Q: The target's only cysteine sits at the binding site, just past a glycine-rich stretch. The protein is a HEAT repeat domain-containing protein, or perhaps one domain of it, from a Candidatus Bathyarchaeota archaeon.

Its sequence is: MEKWQEELLELIRNNQFREVVNRAVKIAKETGRYDEVARFLIGAGSGAGCRDEESAIMLIQEAEKIARDATVRDLARRAITVIRS

The starting minibinder is: MSKKELKKLLLEFKKKIKSLKKINKEAFKNGEEVSKEDIDEVLMMGLKVVSKNDQDDPELIDMLMSLLAQLRRIVRQIRNGPSLEELEEEED

In silico complex, binder last:
């Protein structure tokens, strides 16, 4: 697991979801890895530890904003649907 | 990642969800809690599959969404316990 992924997971474990979003945006801009960061946020919101619906949706909505690839944006929208169902 | 590699990951993910469901059933029968390590393993697999998915195949995406829904349900059951309806069905 890469260092930026470990950093974001630590913030998630501490329920610092606003900071996860802020840090993820910075990482995407600094590295140029927009779609990789977006997919990570979708995975984190969908499966990796968000206990409540609101926090999960916050992460995945930010992933939709970060993503450059239409397929990743579509994945984000589908994941939100799963969470709300 | 290739389509074949993603299918393989999705099948592995499905197996891990199935295993977690079995662990939860056994733990419930024995009055035990499911270990945090067992839950985290499957949650990390879910993150891995989503993070590495670079395919736009509708069938694979549908399978992924179905598995994520199943994962969300089993984790919620483990953390919150079975619903009153689930308990009443088993007793009847």
């Amino acid at each position: 697991m890469e260092k930026w992924q470990e950093e974001l997971l630590e913030l998630i474990r501490n329920n610092q979801f606003r900071e996860v979003v802020n840090r993820a945006v910075k990482i995407a801009k600094e590295t140029g890895r927009y779609d990789e960061v977006a997919r990570f946020l979708i995975g984190a919101g969908s499966g990796a530890g968000c206990r409540d619906e609101e926090s999960a949706i916050m992460l995945i909505q930010e992933a939709e904003k970060i993503a450059r690839d239409a397929t990743v944006r579509d994945l984000a929208r589908r994941a939100i649907t799963v969470i709300r169902s | 990642m290739s389509k074949k590699e993603l299918k393989k990951l999705l099948l592995e993910f499905k197996k891990k969800i199935k295993s977690l469901k079995k662990i939860n059933k056994e733990a419930f029968k024995n009055g035990e809690e499911v270990s945090k390590e067992d839950i985290d393993e499957v949650l990390m697999m879910g993150l891995k599959v989503v993070s590495k998915n670079d395919q736009d195949d509708p069938e694979l995406i549908d399978m992924l969404m179905s598995l994520l829904a199943q994962l969300r349900r089993i984790v919620r059951q483990i953390r919150n316990g079975p619903s009153l309806e689930e308990l009443e069905e088993e007793e009847d």

How do they meet?

A: The binder's second helix lies against the target's Phe40, Gly43 and Ala48, and its third against Arg78, Val82 and Ile83. All structures and binding outcomes here are computed, not measured. Changes are always in the binder, and each variant is compared with the reference, the best design so far.

Q: Weaker or stronger: the binder with valine in place of Met44 and leucine in place of Arg72?

A: Much weaker, the prediction says. Met44 rests on the target's Met1 and Leu9, and Arg72 on its Ile83. Both replacements have less reach, which may matter, but the variant has no reliable pose to inspect.

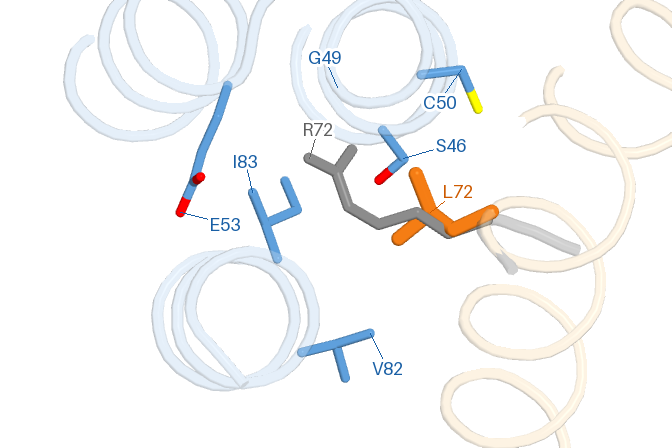
Leucine in place of Arg72 near the target's Cys50 and Ile83, with the old side chain gray, the new orange and target residues blue. The close-ups each come from a single predicted structure, whose polar contacts are dashed; the description keeps to bonds found in a majority of the models.

Q: Tighter, looser or the same with tryptophan in place of Leu47 and glutamate in place of Ile61?

A: Far looser, as modelled. Leu47 lies on the target's Phe40, Gly43 and Ala48, and Ile61 against its Arg78. No dependable pose emerges, so crowding by the large ring is only a guess.

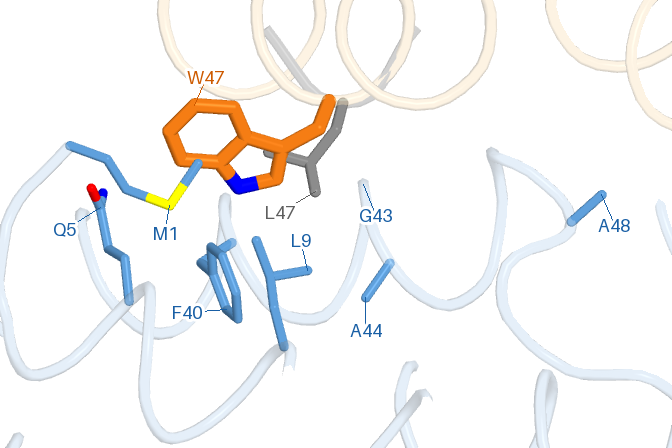
Tryptophan in place of Leu47, with the target's Phe40, Gly43 and Ala48.

Q: Which way does affinity shift with glutamate in place of Asp40 and valine in place of Gly46?

A: Upward; predicted affinity rises. Neither old residue has a steady contact. The longer Glu40 forms a salt bridge with the target's Arg13, and Val46 covers its Ser46 and Gly47. The binder's Arg72 also gains hydrogen bonds to the target's backbone, and its Val75 meets Cys50. Either change could be responsible, and both enter the reference.

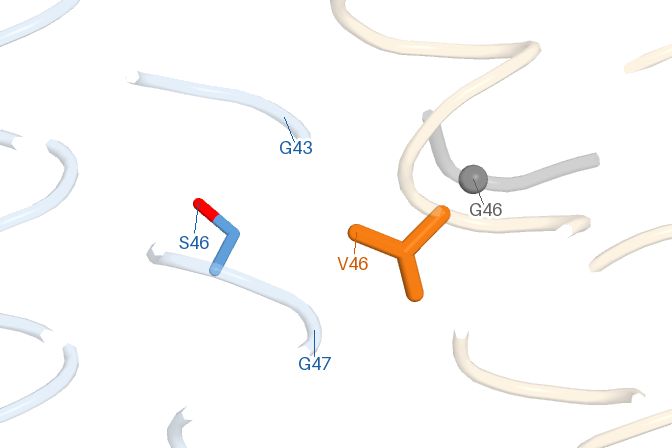
Valine in place of Gly46, with the target's Gly43, Ser46 and Gly47.

Q: How is binding strength affected by arginine in place of Leu71 and lysine in place of Arg79?

A: Predicted strength decreases sharply. Leu71 sits on the target's Cys50, whereas arginine touches Gly47 and hydrogen-bonds to the backbone of Ser46. Lys79 loses Arg79's faint contact with the target's Glu53. Perhaps a hydrogen bond cannot repay putting a charge on a nonpolar patch.

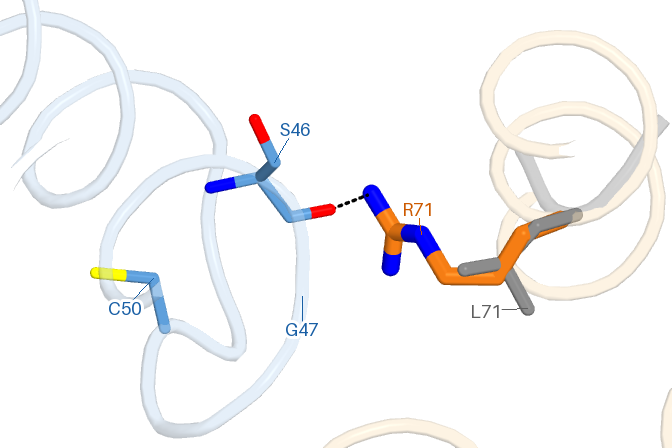
Arginine in place of Leu71, with the target's Ser46, Gly47 and Cys50.

Q: Weaker or stronger with valine in place of Ile61 and glycine in place of Leu68?

A: Much weaker, by prediction. Ile61 only grazes the target's Arg78, while Leu68 rests on its Ser46. Glycine removes that side chain and may loosen the helix, though no trustworthy pose is available to confirm it.

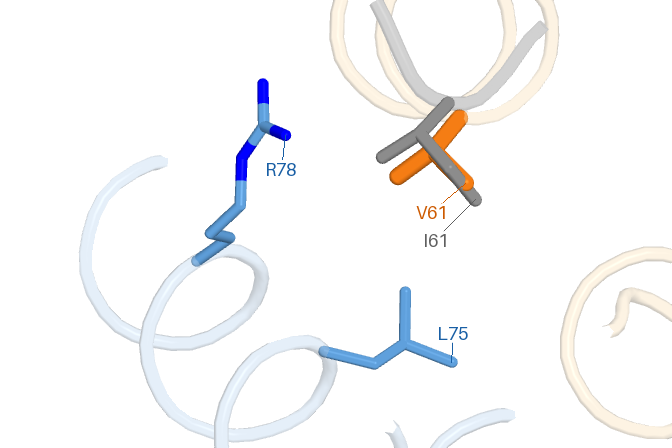
Valine in place of Ile61, overlaid on the earlier pose beside the target's Leu75 and Arg78.

Q: What is the verdict on phenylalanine in place of Leu47 and isoleucine in place of Leu64?

A: Far looser in the model. Leu47 fits among the target's Leu9, Phe40, Gly43 and Ala44; phenylalanine keeps only Phe40 and Gly43. The binder's Met44 also loses Leu9, and position 64 its light touch on the target's Leu75. A flat ring may fit this hollow poorly.

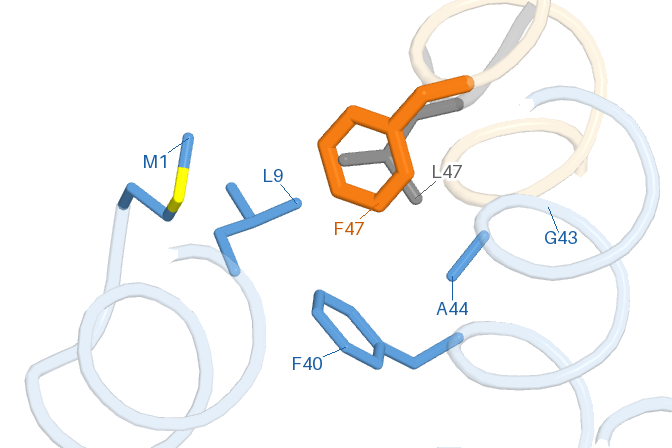
Phenylalanine in place of Leu47, with the target's Leu9, Phe40, Gly43 and Ala44.

Q: Where does affinity go with alanine in place of Val42 and lysine in place of Arg72?

A: Upward, according to the prediction. Position 42 has no steady contact either way. Lys72 gives up arginine's salt bridge to the target's Glu53 and hydrogen bond to Val82, but keeps backbone bonds to Ile83 and Ser85 and gains Cys50. The binder's Leu43 picks up Cys50 and Arg51, and its Leu68 picks up Val82. Both changes carry forward.

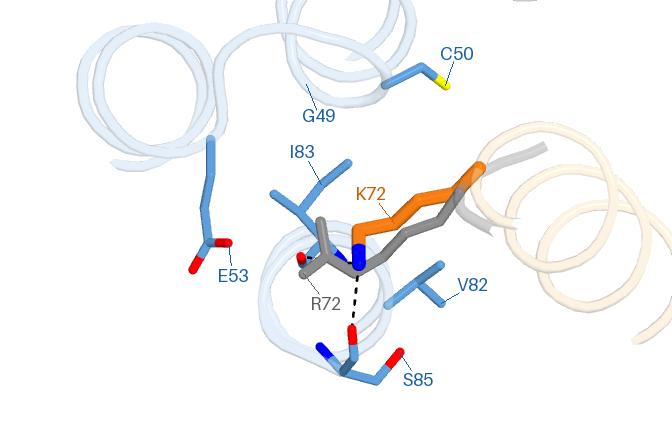
Lysine in place of Arg72, with the target's Cys50, Glu53, Ile83 and Ser85.

Q: What is the impact of serine in place of Val46 and glutamine in place of Asp54?

A: Computed binding strength falls steeply. Val46 presses on the target's Ser46, but serine only skims that surface, and the binder's Leu43 and Leu68 lose their recent gains. Loop position 54 brushes the target's Arg39 either way, so lost nonpolar bulk at 46 seems the likelier cause.

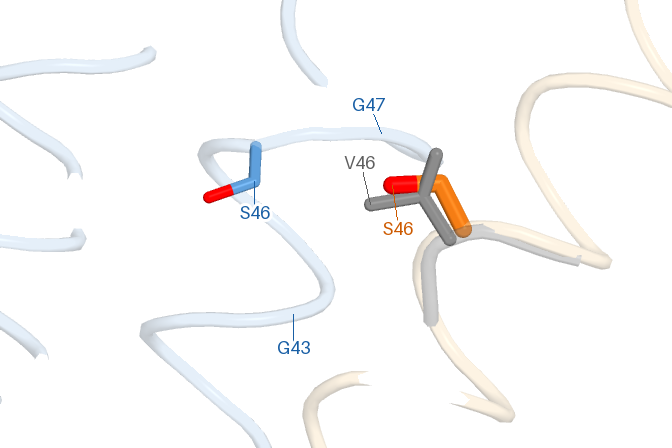
Serine in place of Val46, with the target's Gly43, Ser46 and Gly47.

Q: Weaker or stronger with methionine in place of Asp54 and valine in place of Leu68?

A: Predicted to be much weaker. Leu68 spans the target's Ser46, Ala79 and Val82, while valine reaches only Val82, and Met54 loses the faint touch on Arg39. As with glycine, position 68 may simply be too short.

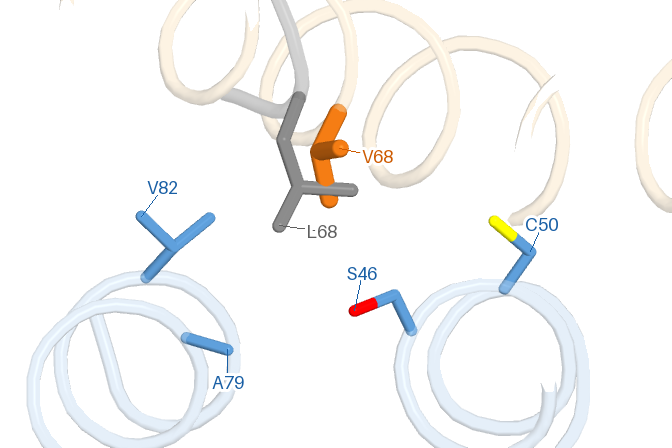
Valine in place of Leu68, with the target's Ser46, Ala79 and Val82.

Q: Tighter, looser or the same with glutamate in place of Asp62 and tryptophan in place of Met65?

A: Far looser, as computed. Glu62 preserves the salt bridge to the target's Arg78. Trp65 adds Leu75 and Ala79 to methionine's partners, Arg78 and Val82, although the binder's Ile61 loses Arg78. The contacts do not readily explain so large a drop.

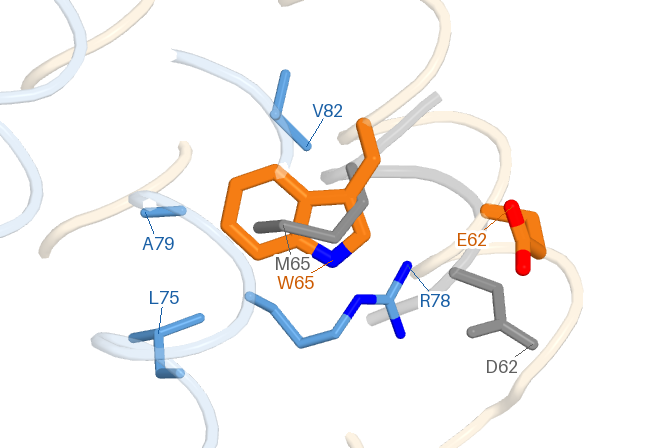
Tryptophan in place of Met65 and glutamate in place of Asp62, with the target's Leu75, Arg78 and Val82.

Q: Which way does affinity move with alanine in place of Val50 and proline in place of Lys72?

A: Downward; predicted affinity drops greatly, and the pose becomes uncertain. Val50 covers the target's Ile42 and Gly43, where alanine offers less. Proline cannot supply lysine's hydrogen bonds to the target's backbone, and may kink the helix.

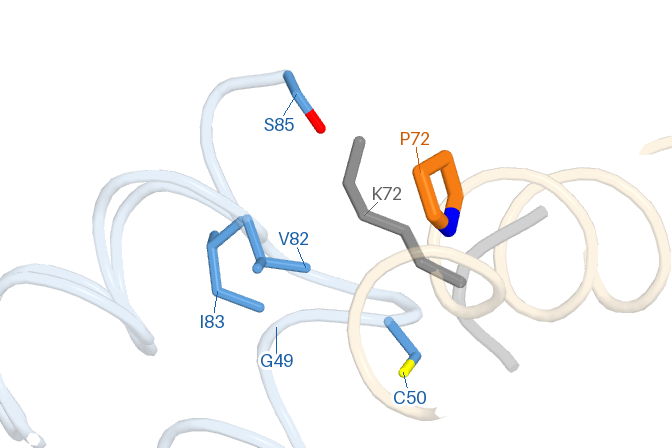
Proline in place of Lys72, overlaid on the earlier pose beside the target's Cys50, Ile83 and Ser85.

Q: What happens to binding with phenylalanine in place of Leu47 and glutamate in place of Ser51?

A: Predicted strength decreases. Phe47 again misses the target's Leu9, and the binder's Lys72 loses Cys50. Glu51 keeps serine's contact with the target's Phe40, adds Arg39 and hydrogen-bonds to Gln5. That may soften the ring's cost, but the pairing leaves it unproven.

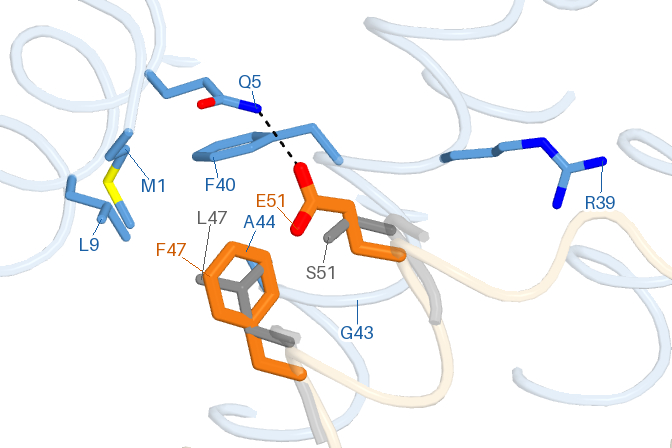
Phenylalanine in place of Leu47 and glutamate in place of Ser51, with the target's Gln5, Leu9, Arg39 and Phe40.

Q: Weaker or stronger with arginine in place of Lys72 and leucine in place of Arg79?

A: Neither; predicted binding is about the same, and the reference stays. Arg72 regains the target's Glu53 and keeps Ile83, but loses Cys50 and Ser85. Leu79 leans on the target's Arg51, which arginine only brushes. Either long, positive residue seems workable at 72.

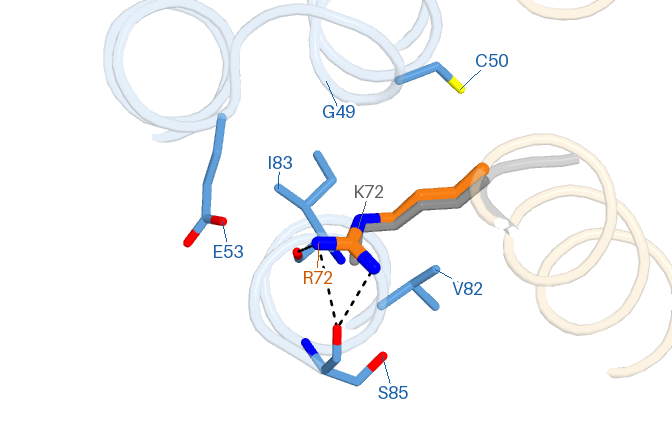
Arginine in place of Lys72, with the target's Cys50, Glu53, Ile83 and Ser85.

Q: What is the verdict on tyrosine in place of Glu40 and glutamate in place of Asp54?

A: Looser, in the prediction. In this reference Glu40 merely grazes the target's Arg51; tyrosine grazes Arg13 instead. Position 54 still brushes Arg39, and the binder's Lys72 loses Cys50. Removing a negative charge near arginines may hurt, though these faint contacts settle little.

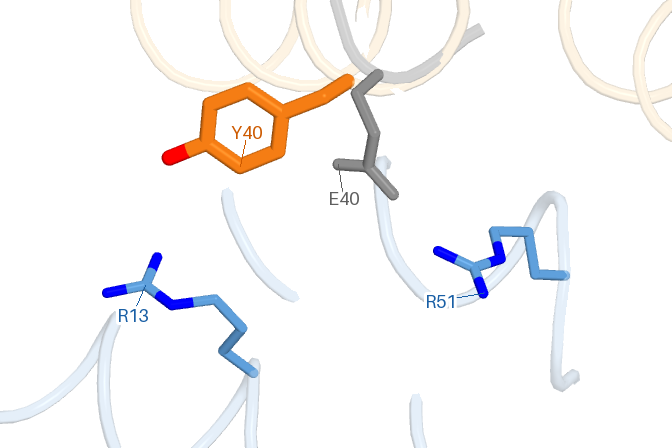
Tyrosine in place of Glu40, with the target's Arg13 and Arg51.

Q: Where does affinity go with lysine in place of Leu43 and tyrosine in place of Leu47?

A: Steeply downward, as modelled. Lys43 keeps the target's Gly47 but trades Cys50 and Arg51 for Ala48. Tyr47 leaves Gly43 and Ala44 and reaches Met1. The binder's Leu68 and Lys72 also shed contacts. Both changes put polar groups on largely nonpolar surface, a plausible cost.

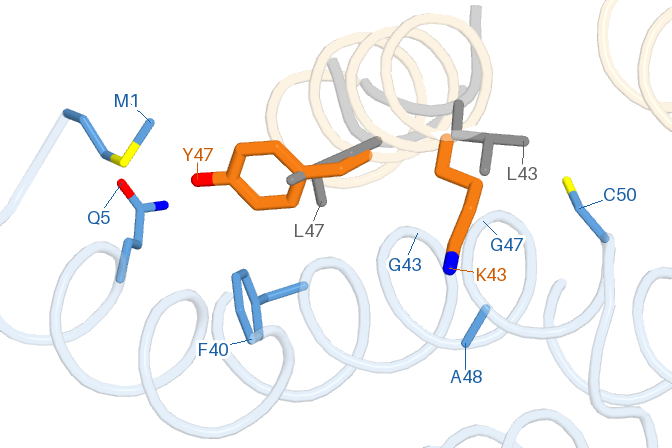
Tyrosine in place of Leu47 and lysine in place of Leu43, with the target's Met1, Phe40, Gly43 and Cys50.

Q: What is the impact of glutamine in place of Asn53 and tyrosine in place of Asp62?

A: A large decrease in predicted strength. Loop position 53 keeps its backbone hydrogen bond to the target's Arg39. Tyr62 has no steady partner, so the salt bridge to Arg78 disappears, a possible cause. The binder's Leu68 also loses Val82, and its Lys72 loses Cys50.

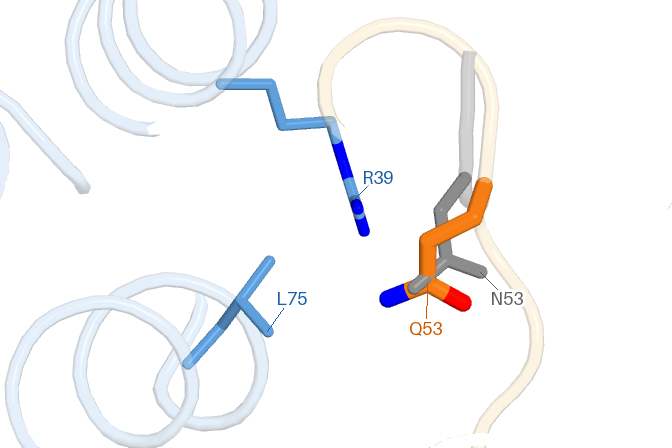
Glutamine in place of Asn53, with the target's Arg39 and Leu75.

Q: Weaker or stronger with arginine in place of Leu47 and methionine in place of Lys72?

A: Much weaker, by computation. Arg47 loses the target's Phe40 and brings charge into a nonpolar hollow. Met72 lies on the target's Gly49, Cys50 and Ile83 but cannot match lysine's hydrogen bonds. Either could account for the drop.

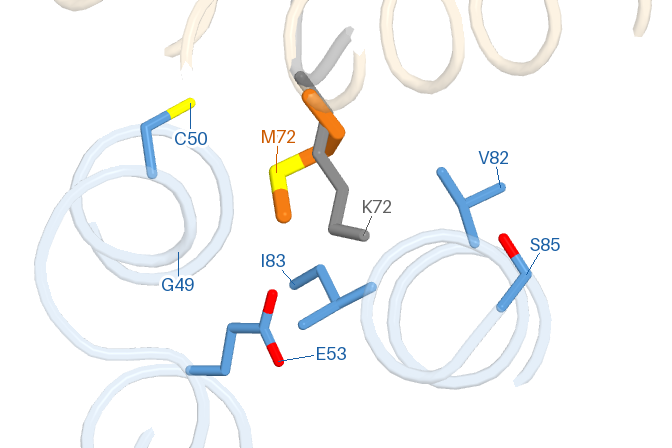
Methionine in place of Lys72, with the target's Gly49, Cys50, Ile83 and Ser85.

Q: Tighter, looser or the same with leucine in place of Ile39 and leucine in place of Asn53?

A: Tighter, the model predicts. Leu39 reaches the target's Ala48, where isoleucine has no steady contact. Leu53 keeps the bond to Arg39, which uses the binder's backbone. The binder's Val46 gains Gly43, and its Val50 packs against and hydrogen-bonds to Arg39, although Leu43 loses its loop partners. The second helix may seat better, and both changes are kept.

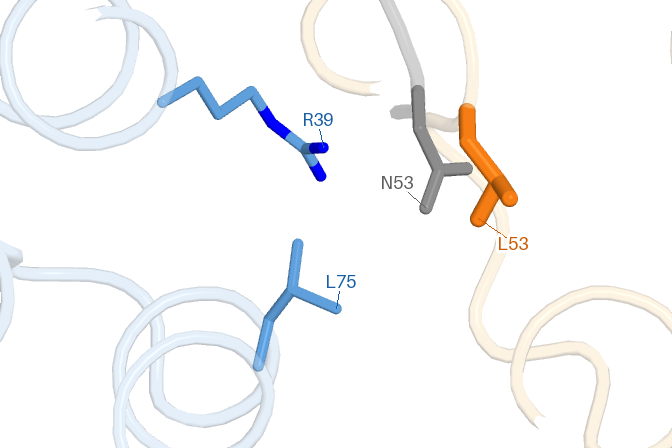
Leucine in place of Asn53, with the target's Arg39 and Leu75.

Q: Which design is best overall?

A: That one, with a confident interface and predicted binding far better than the start's. It carries Leu39, Glu40, Ala42, Val46, Leu53 and Lys72.

Its sequence is: MSKKELKKLLLEFKKKIKSLKKINKEAFKNGEEVSKEDLEEALMMVLKVVSKLDQDDPELIDMLMSLLAQLKRIVRQIRNGPSLEELEEEED

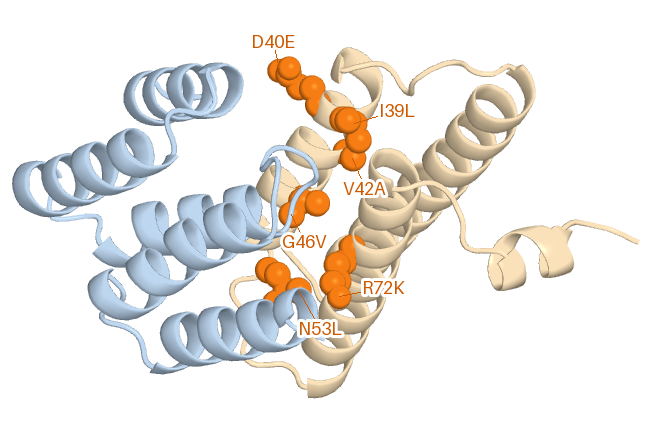
The final complex, with the target pale blue, the binder pale orange and side chains that differ from the start as orange spheres.

Q: What does this target want from a binder?

A: The predictions favor nonpolar, nonaromatic side chains over its glycine-rich helix and loop: the binder's Leu39, Leu43, Val46, Leu47, Val50, Leu68 and Leu71. Met44 covers the target's Leu9, while Ile61 and Met65 lie along its Arg78.

Around that core they favor Glu40 near the target's Arg13, an acid at 62 near its Arg78, and lysine or arginine at 72 to hydrogen-bond to the backbone around its Ile83.

They disfavor rings or charge at 47, positive charge at 43 or 71, smaller residues at 46, 50 or 68, tryptophan at 65, and uncharged residues at 72. Since the changes come in pairs, each single-position preference remains an inference.